Interviewer: The target is a lumazine-binding domain protein from Gammaproteobacteria: MLKRWIYALAATLLLTGCGGPNNTPEGIAEAFLQAAYGNDVDALFEYIDVPEGTGDEEVALVRGKLSAQLARTEKYTESQGGLDRIEVQAPTLSNDDSQARIEAIVHFNNSDAKPKTERLRLNKVDGDWKIKI

The starting nanobody, numbered sequentially along its chain, is: EVQLVESGGGLVQAGGSLRLSCAASGFFAFIGLVYWYRQAPGKQRVVVASILLDGSIDYSNSVKGRFTISRDNAKNTVYLQMNSLKPEDTAVYYCARRLLPSPNADAHWGQGTQVTVSS

This is the structural model for those sequences.
């Protein structure tokens, strides 16, 4: 059950492109949520905005706290029958296209499970969209 | 998105106590550094208490021994217990959260709660 769920997420990522997701608010939001609900902290860190000058020890502390929360999210996801799909809505962009707000609906395989709405903010950092957490 | 809501402010007599709450919501909202700031009339906003990334706690000298910051992870809430209040503690109190301590990191701010201490 867990292995099929993880395998489905990996297959979805492969379909979205070689070398990662599209560099759009939609593509980055989907990849971020797949990493978050897939308990993949390494992939998560590819999509978050980490400010310049942040020390390695400070990053490690945050990584540990994120990993602990992802483990709790995984337990919740398993209790809902596993992740089905992530449905990303159209973003709202700032006038200069440097910031975005986006909603996504997370669907679970258990038919009685209520979908979760996730609201995300993104900044464009050196041309790349990143999730602001 | 991270959202912070302060509550618990009000009018209190000198020597009294108040407890402020800062409820956090949003994906990963309770991870990072948490600060209480205050802004007295005509003054700049200043930090009065913080919980640092490693969990250690700092206070400004003006509140040390009188104020206590604490957190309840189950409720995603940070508290500021304010005892032995003085008229100079009168200010709008804000909670703020940063994921990382970098000066360039965006902070998330609440809207603030007024504390007024009468003599």
């Amino acid at each position: 059950m867990l292995k099929r769920w993880i395998y489905a997420l990996a297959a979805t990522l492969l379909l979205t492109g070689c070398g990662g997701p599209n560099n759009t608010p939609e593509g980055i939001a989907e990849a971020f949520l797949q990493a978050a609900y897939g308990n993949d902290v390494d992939a998560l860190f590819e999509y978050i905005d980490v400010p310049e000058g942040t020390g390695d020890e400070e990053v490690a502390l945050v990584r540990g706290k994120l990993s602990a929360q992802l483990a709790r999210t995984e337990k919740y996801t398993e209790s809902q029958g596993g992740l089905d799909r992530i449905e990303v809505q159209a973003p709202t962009l700032s006038n200069d296209d440097s910031q975005a707000r986006i909603e996504a609906i997370v669907h679970f395989n258990n038919s009685d499970a209520k979908p979760k709405t996730e609201r995300l903010r993104l900044n464009k950092v050196d041309g790349d969209w990143k999730i602001k957490i | 998105e991270v959202q912070l809501v302060e509550s618990g402010g009000g009018l209190v007599q000198a020597g009294g106590s108040l407890r402020l709450s800062c409820a956090a919501s949003g994906f990963f909202a309770f991870i990072g550094l948490v600060y209480w700031y205050r802004q007295a009339p005509g003054k700049q906003r200043v930090v009065v208490a913080s919980i640092l990334l490693d969990g250690s706690i700092d206070y400004s000298n003006s509140v040390k021994g009188r104020f206590t910051i604490s957190r309840d992870n189950a409720k995603n809430t940070v508290y500021l217990q304010m005892n032995s209040l003085k008229p100079e503690d009168t200010a709008v109190y804000y909670c703020a959260r940063r994921l990382l301590p970098s000066p360039n990191a965006d902070a998330h701010w609440g809207q603030g709660t007024q504390v007024t201490v009468s003599s």

Designer: Every structure and outcome here reflects a computed view of the interface, with nothing measured in a lab.

Interviewer: In the binder's CDR3, L100 rests against target V50, T54 and V62. Is L100F likely to gain or lose affinity?

Designer: It is predicted to gain, and becomes the template. F100 keeps those contacts and adds target I48, P51 and V59, so the larger ring probably fills this mostly nonpolar patch better.

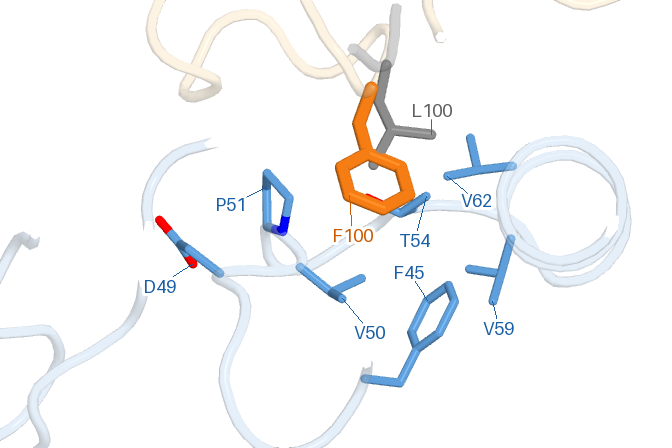
L100F, with the old side chain gray, the new one orange, and target residues including V50, P51 and V62 blue. The close-ups each come from a single predicted structure, whose polar contacts are dashed; the text follows the consensus of the predictions, so the two can differ.

Interviewer: In CDR2, L53 contacts target E58 and V62, while D54 grazes target L61. Is L53N/D54T a gain or a loss?

Designer: Seemingly a wash in the predictions, so the template stays. N53 gives up V62 but hydrogen-bonds to E58, perhaps an even trade, and T54 remains peripheral.

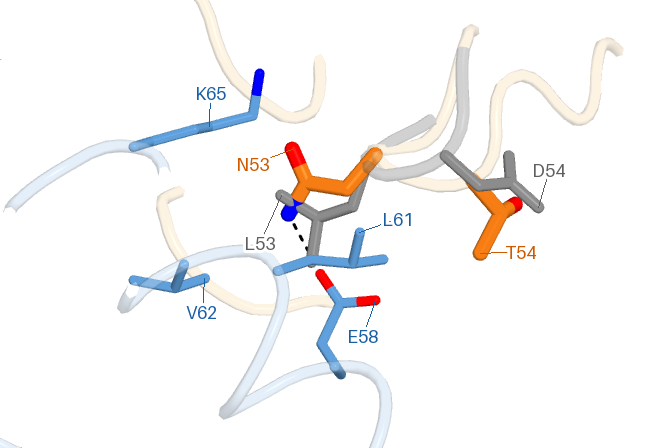
L53N/D54T beside target E58, L61, V62 and K65.

Interviewer: Binder P101 lies against target E58, and binder D106 forms a salt bridge with target K132. Briefly, P101G/D106Q and binding?

Designer: The pair improves predicted binding, and both join the template. The G101 backbone hydrogen-bonds to E58, possibly because removing proline frees an amide. Q106 touches K132 without the salt bridge. Neither mutation can be credited alone.

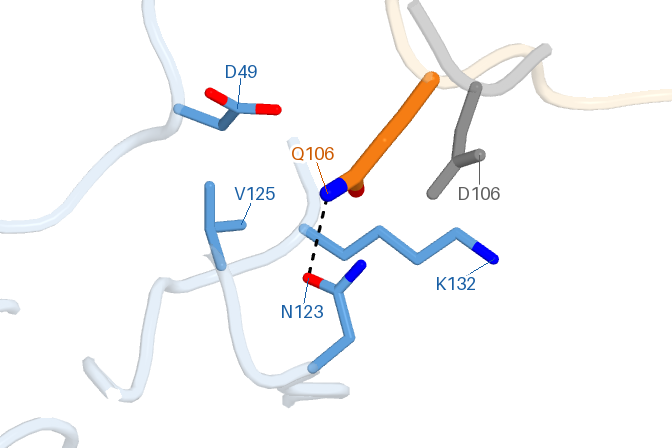
D106Q with target D49, N123 and K132.

Interviewer: In CDR3, R97 hydrogen-bonds to the backbone of target I133, and L99 touches target V62 and I133. Should R97Y/L99H raise or lower affinity?

Designer: It is expected to lower it sharply. Y97 finds no lasting contact, and H99 keeps only I133. The lost hydrogen bond, the reduced nonpolar packing, or both could be responsible.

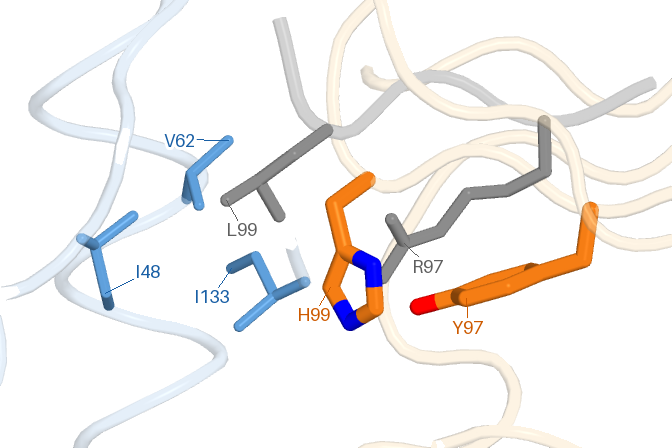
R97Y/L99H near target I48, V62 and I133.

Interviewer: Binder F100 now covers target V50, P51, T54, E58 and V62, while Q106 meets target K132. Is F100I/Q106P a gain or a loss?

Designer: A large predicted loss. I100 picks up target V59 but leaves P51 and E58, and P106 has no stable partner. Isoleucine may lack the ring's reach, though this mutant cannot separate the two mutations.

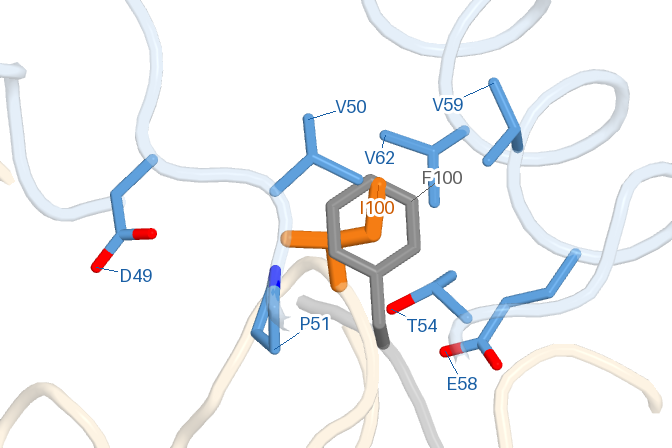
F100I among target V50, P51, T54, E58 and V62.

Interviewer: F27 in CDR1 contacts target A36, Y37 and E118. Binder D54 has no regular partner, and L99 meets target V62 and I133. What does F27K/D54S/L99I do to binding?

Designer: It severely impairs predicted binding. No reliable placement emerges, so there are no new contacts to interpret. Putting a charge where a ring lies against A36 and Y37 is one possible cause.

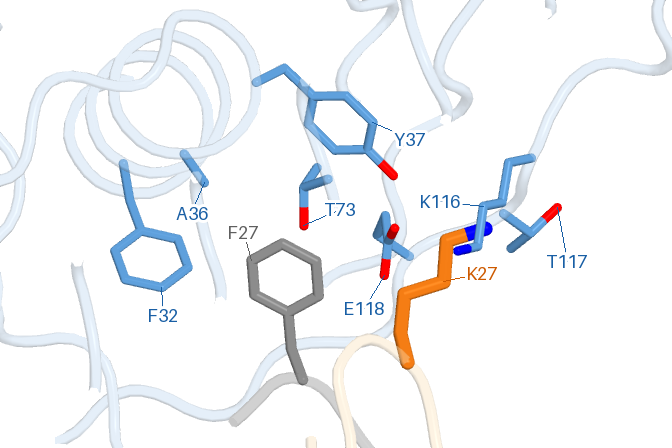
F27K, overlaid on the template's pose, near target A36, Y37 and E118.

Interviewer: Binder R97 bonds to the target's I133 backbone, and S102 touches target P51. How do you assess affinity for R97W/S102Y?

Designer: It is predicted to fall steeply. W97 leans on I133 without the hydrogen bond, Y102 only skims the target, and binder F27 loses target Y37 and E118. Bulk appears to be a poor substitute for arginine's bond, although Y102 may share the blame.

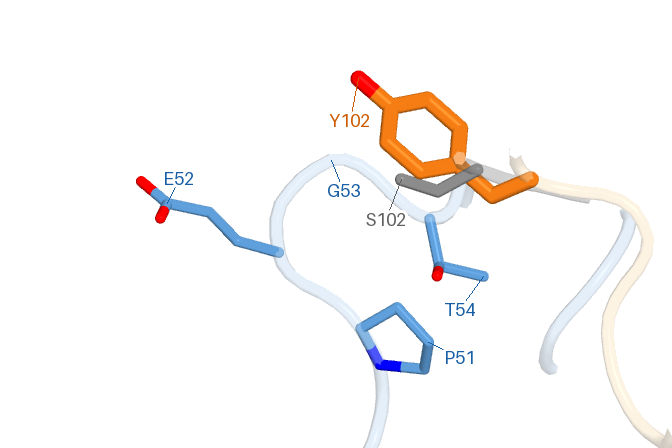
S102Y beside target P51, E52, G53 and T54.

Interviewer: D54S/L99I/F100L changes the largely free D54, L99 on target V62 and I133, and the ring on the target's V50 patch. Gain or loss?

Designer: Seemingly a heavy loss, as modelled. S54 brushes target L61 and I99 keeps both partners, while L100 gains target I133 but loses P51 and T54. Since L100F helps alone, reversing it probably explains some of the drop.

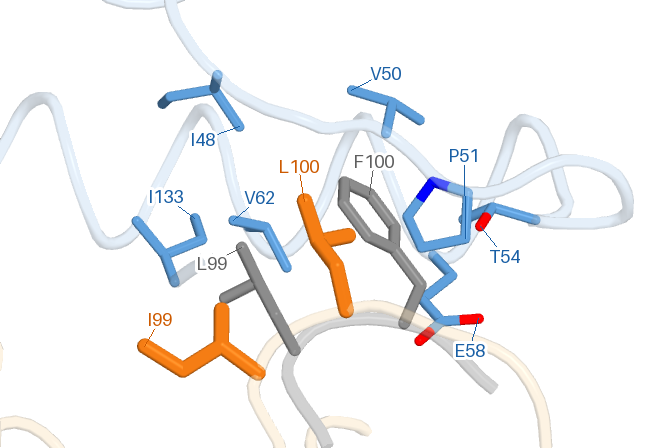
L99I/F100L with target V50, P51, T54, V62 and I133.

Interviewer: In CDR1, F30 has no consistent contact and L33 grazes target E58, which also bonds to the binder's G101 backbone. F30G/L33N/G101S and binding?

Designer: Predicted binding improves, and all three enter the template. S101 keeps the backbone bond to E58 and adds one from its side chain, while the binder's A107 backbone bonds to target K132. G30 and N33 add no contacts. The extra bonds plausibly help, but serine's share is not isolated.

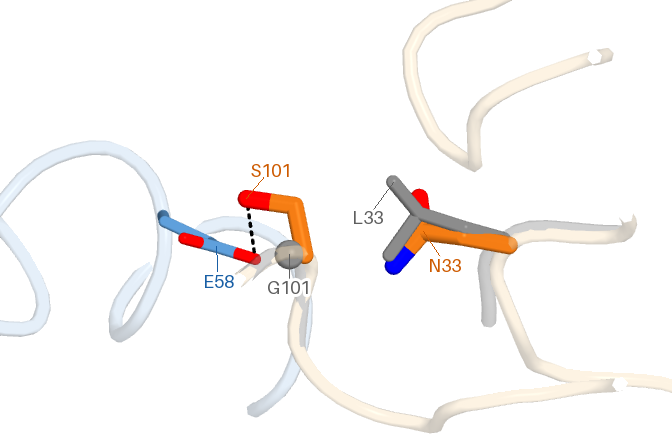
L33N/G101S around target E58.

Interviewer: In this template, Q106 touches and hydrogen-bonds to target N123. Is Q106P likely to gain or lose affinity?

Designer: Likely neither; predicted affinity holds, and the template keeps Q106. Proline rests on target K132 instead, so the N123 bond seems dispensable. That also points toward F100I as the main problem in F100I/Q106P, albeit on a different template.

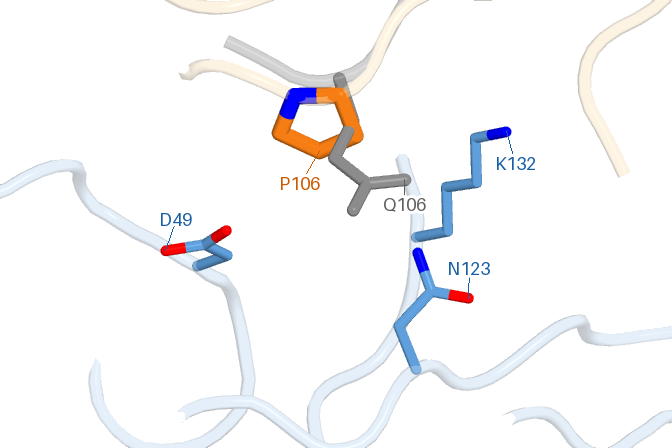
Q106P with target D49, N123 and K132.

Interviewer: Binder I31 contacts target K65 and L66, S101 bonds twice to target E58, and S102 meets target P51. Is I31T/S101N/S102R a gain or a loss?

Designer: A computed wash, leaving the template unchanged. T31 loses K65, and N101 keeps only the backbone bond. R102 adds hydrogen bonds to the target backbone at E52 and G53, which may offset those losses.

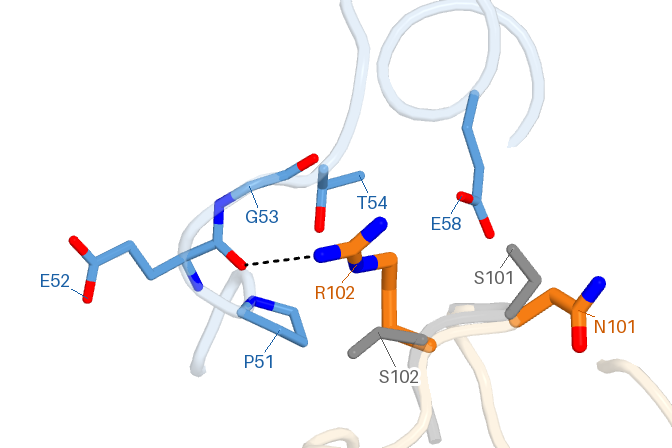
S101N/S102R near target P51, E52, G53 and E58.

Interviewer: Binder D54 brushes target L61, while S101 and Q106 bond to target E58 and N123. Briefly, D54T/S101G/Q106D?

Designer: It impairs predicted binding. T54 stays marginal, D106 bonds to N123 and touches target K132, and G101 has only the backbone bond to E58. That fits a useful role for serine's hydroxyl, though the aspartate could also contribute.

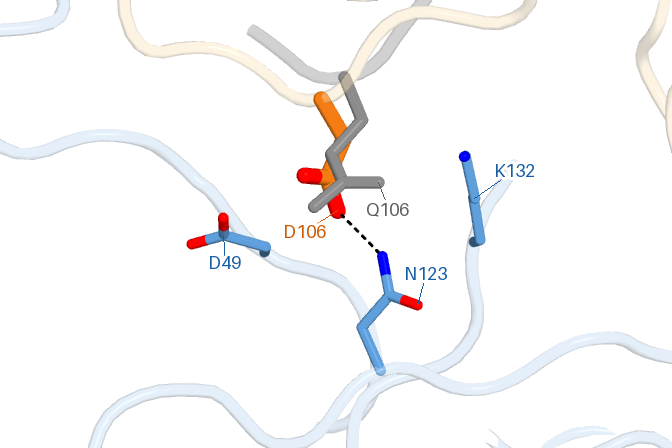
Q106D beside target D49, N123 and K132.

Interviewer: F100R replaces the ring lying on target V50, P51, T54, E58 and V62. Should affinity rise or fall?

Designer: It is predicted to fall a long way. R100 bonds to the target's E52 backbone and touches G53 and T54, abandoning the nonpolar residues. The binder shifts, and its F28 loses target L44, Q69 and L70. A charged side chain seems ill suited to this patch.

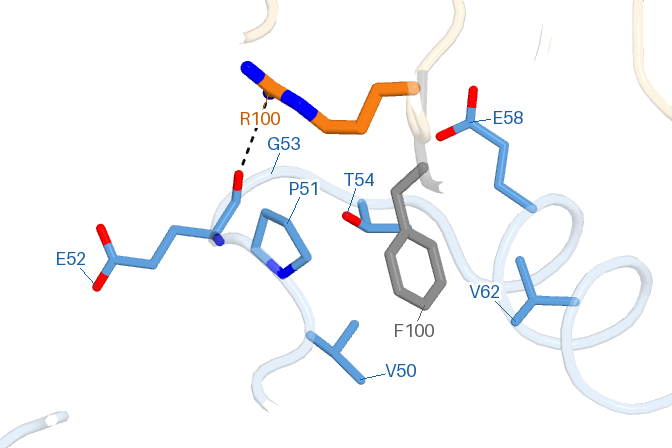
F100R among target V50, P51, E52, G53, T54 and V62.

Interviewer: Binder N33 and D54 only skim target E58 and L61, and Q106 bonds to target N123. Is N33F/D54L/Q106D a gain or a loss?

Designer: A loss in the predictions, even though F33 and L54 now settle against E58 and L61. D106 keeps the N123 bond but sits near target D49, so repulsion may contribute. Both mutants restoring this aspartate fare worse, but neither isolates it.

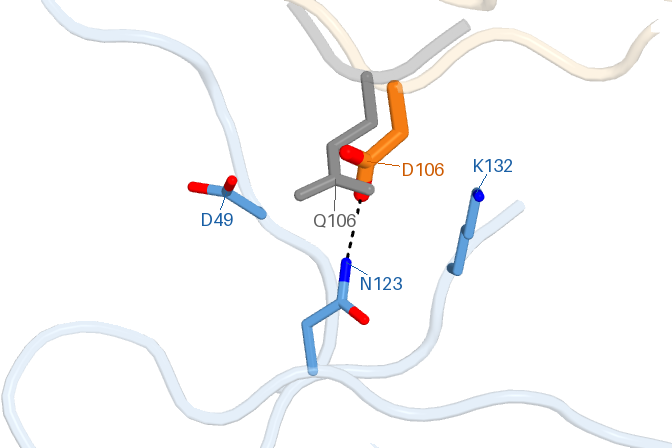
Q106D near target D49, N123 and K132.

Interviewer: Binder L99 contacts target V62 and I133, next to F100 on the target's V50 patch. L99K/F100M and binding?

Designer: Predicted binding is greatly impaired. K99 loses its packing and approaches the positively charged target R121, while M100 lets go of target V50 and T54. The binder shifts, pulling its F28 off target L44, Q69 and L70. Repulsion and poorer packing may both matter.

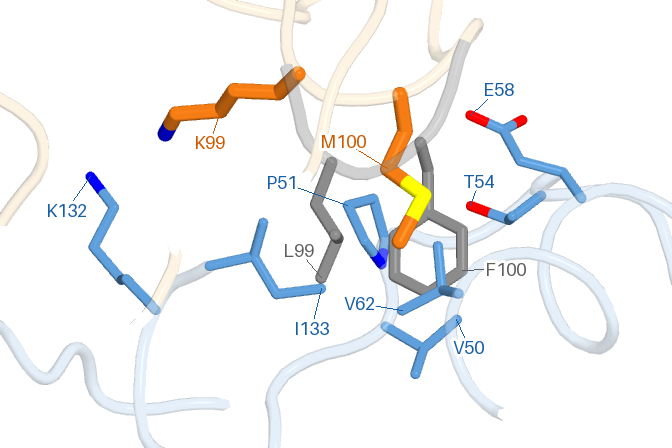
L99K/F100M with target V50, P51, V62 and I133.

Interviewer: Which design comes out best overall?

Designer: The template carrying F30G/L33N/L100F/P101S/D106Q, which has a confidently modelled interface and is predicted to bind far better than the start: EVQLVESGGGLVQAGGSLRLSCAASGFFAGIGNVYWYRQAPGKQRVVVASILLDGSIDYSNSVKGRFTISRDNAKNTVYLQMNSLKPEDTAVYYCARRLFSSPNAQAHWGQGTQVTVSS

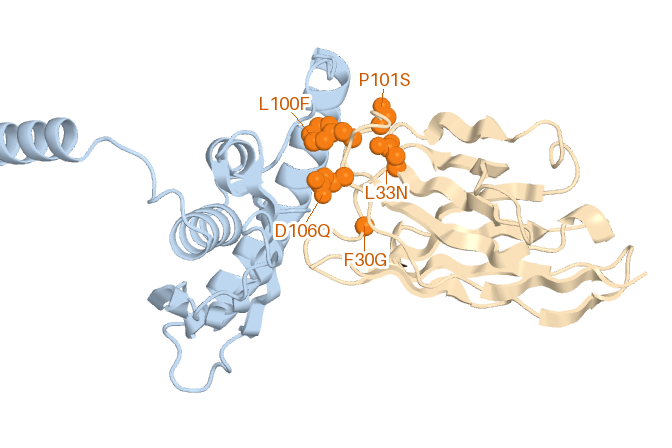
The final complex, with the target pale blue, the binder pale orange and side chains that differ from the start as orange spheres.

Interviewer: What does this target want from a binder?

Designer: The predictions favor nonpolar packing edged with hydrogen bonds. The clearest preference is phenylalanine at binder position 100, over target V50, P51 and V62. Beside it, they favor L99 against target V62 and I133, and R97 bonding to the I133 backbone, though that evidence comes from combined mutations. The same caveat applies to the ring of F27. Binder F28, never varied, sits among target F32, L44, L66 and L70, and the unchanged binder E1 pairs with target R121.

At the edge, they favor a small hydrogen-bonding residue at 101 facing target E58, and an uncharged one at 106. Binder positions 53 and 54 look more tolerant. They argue against charge or smaller side chains at 100 and, less directly, against polar residues at 27 or 99, aromatics at 97, and aspartate at 106.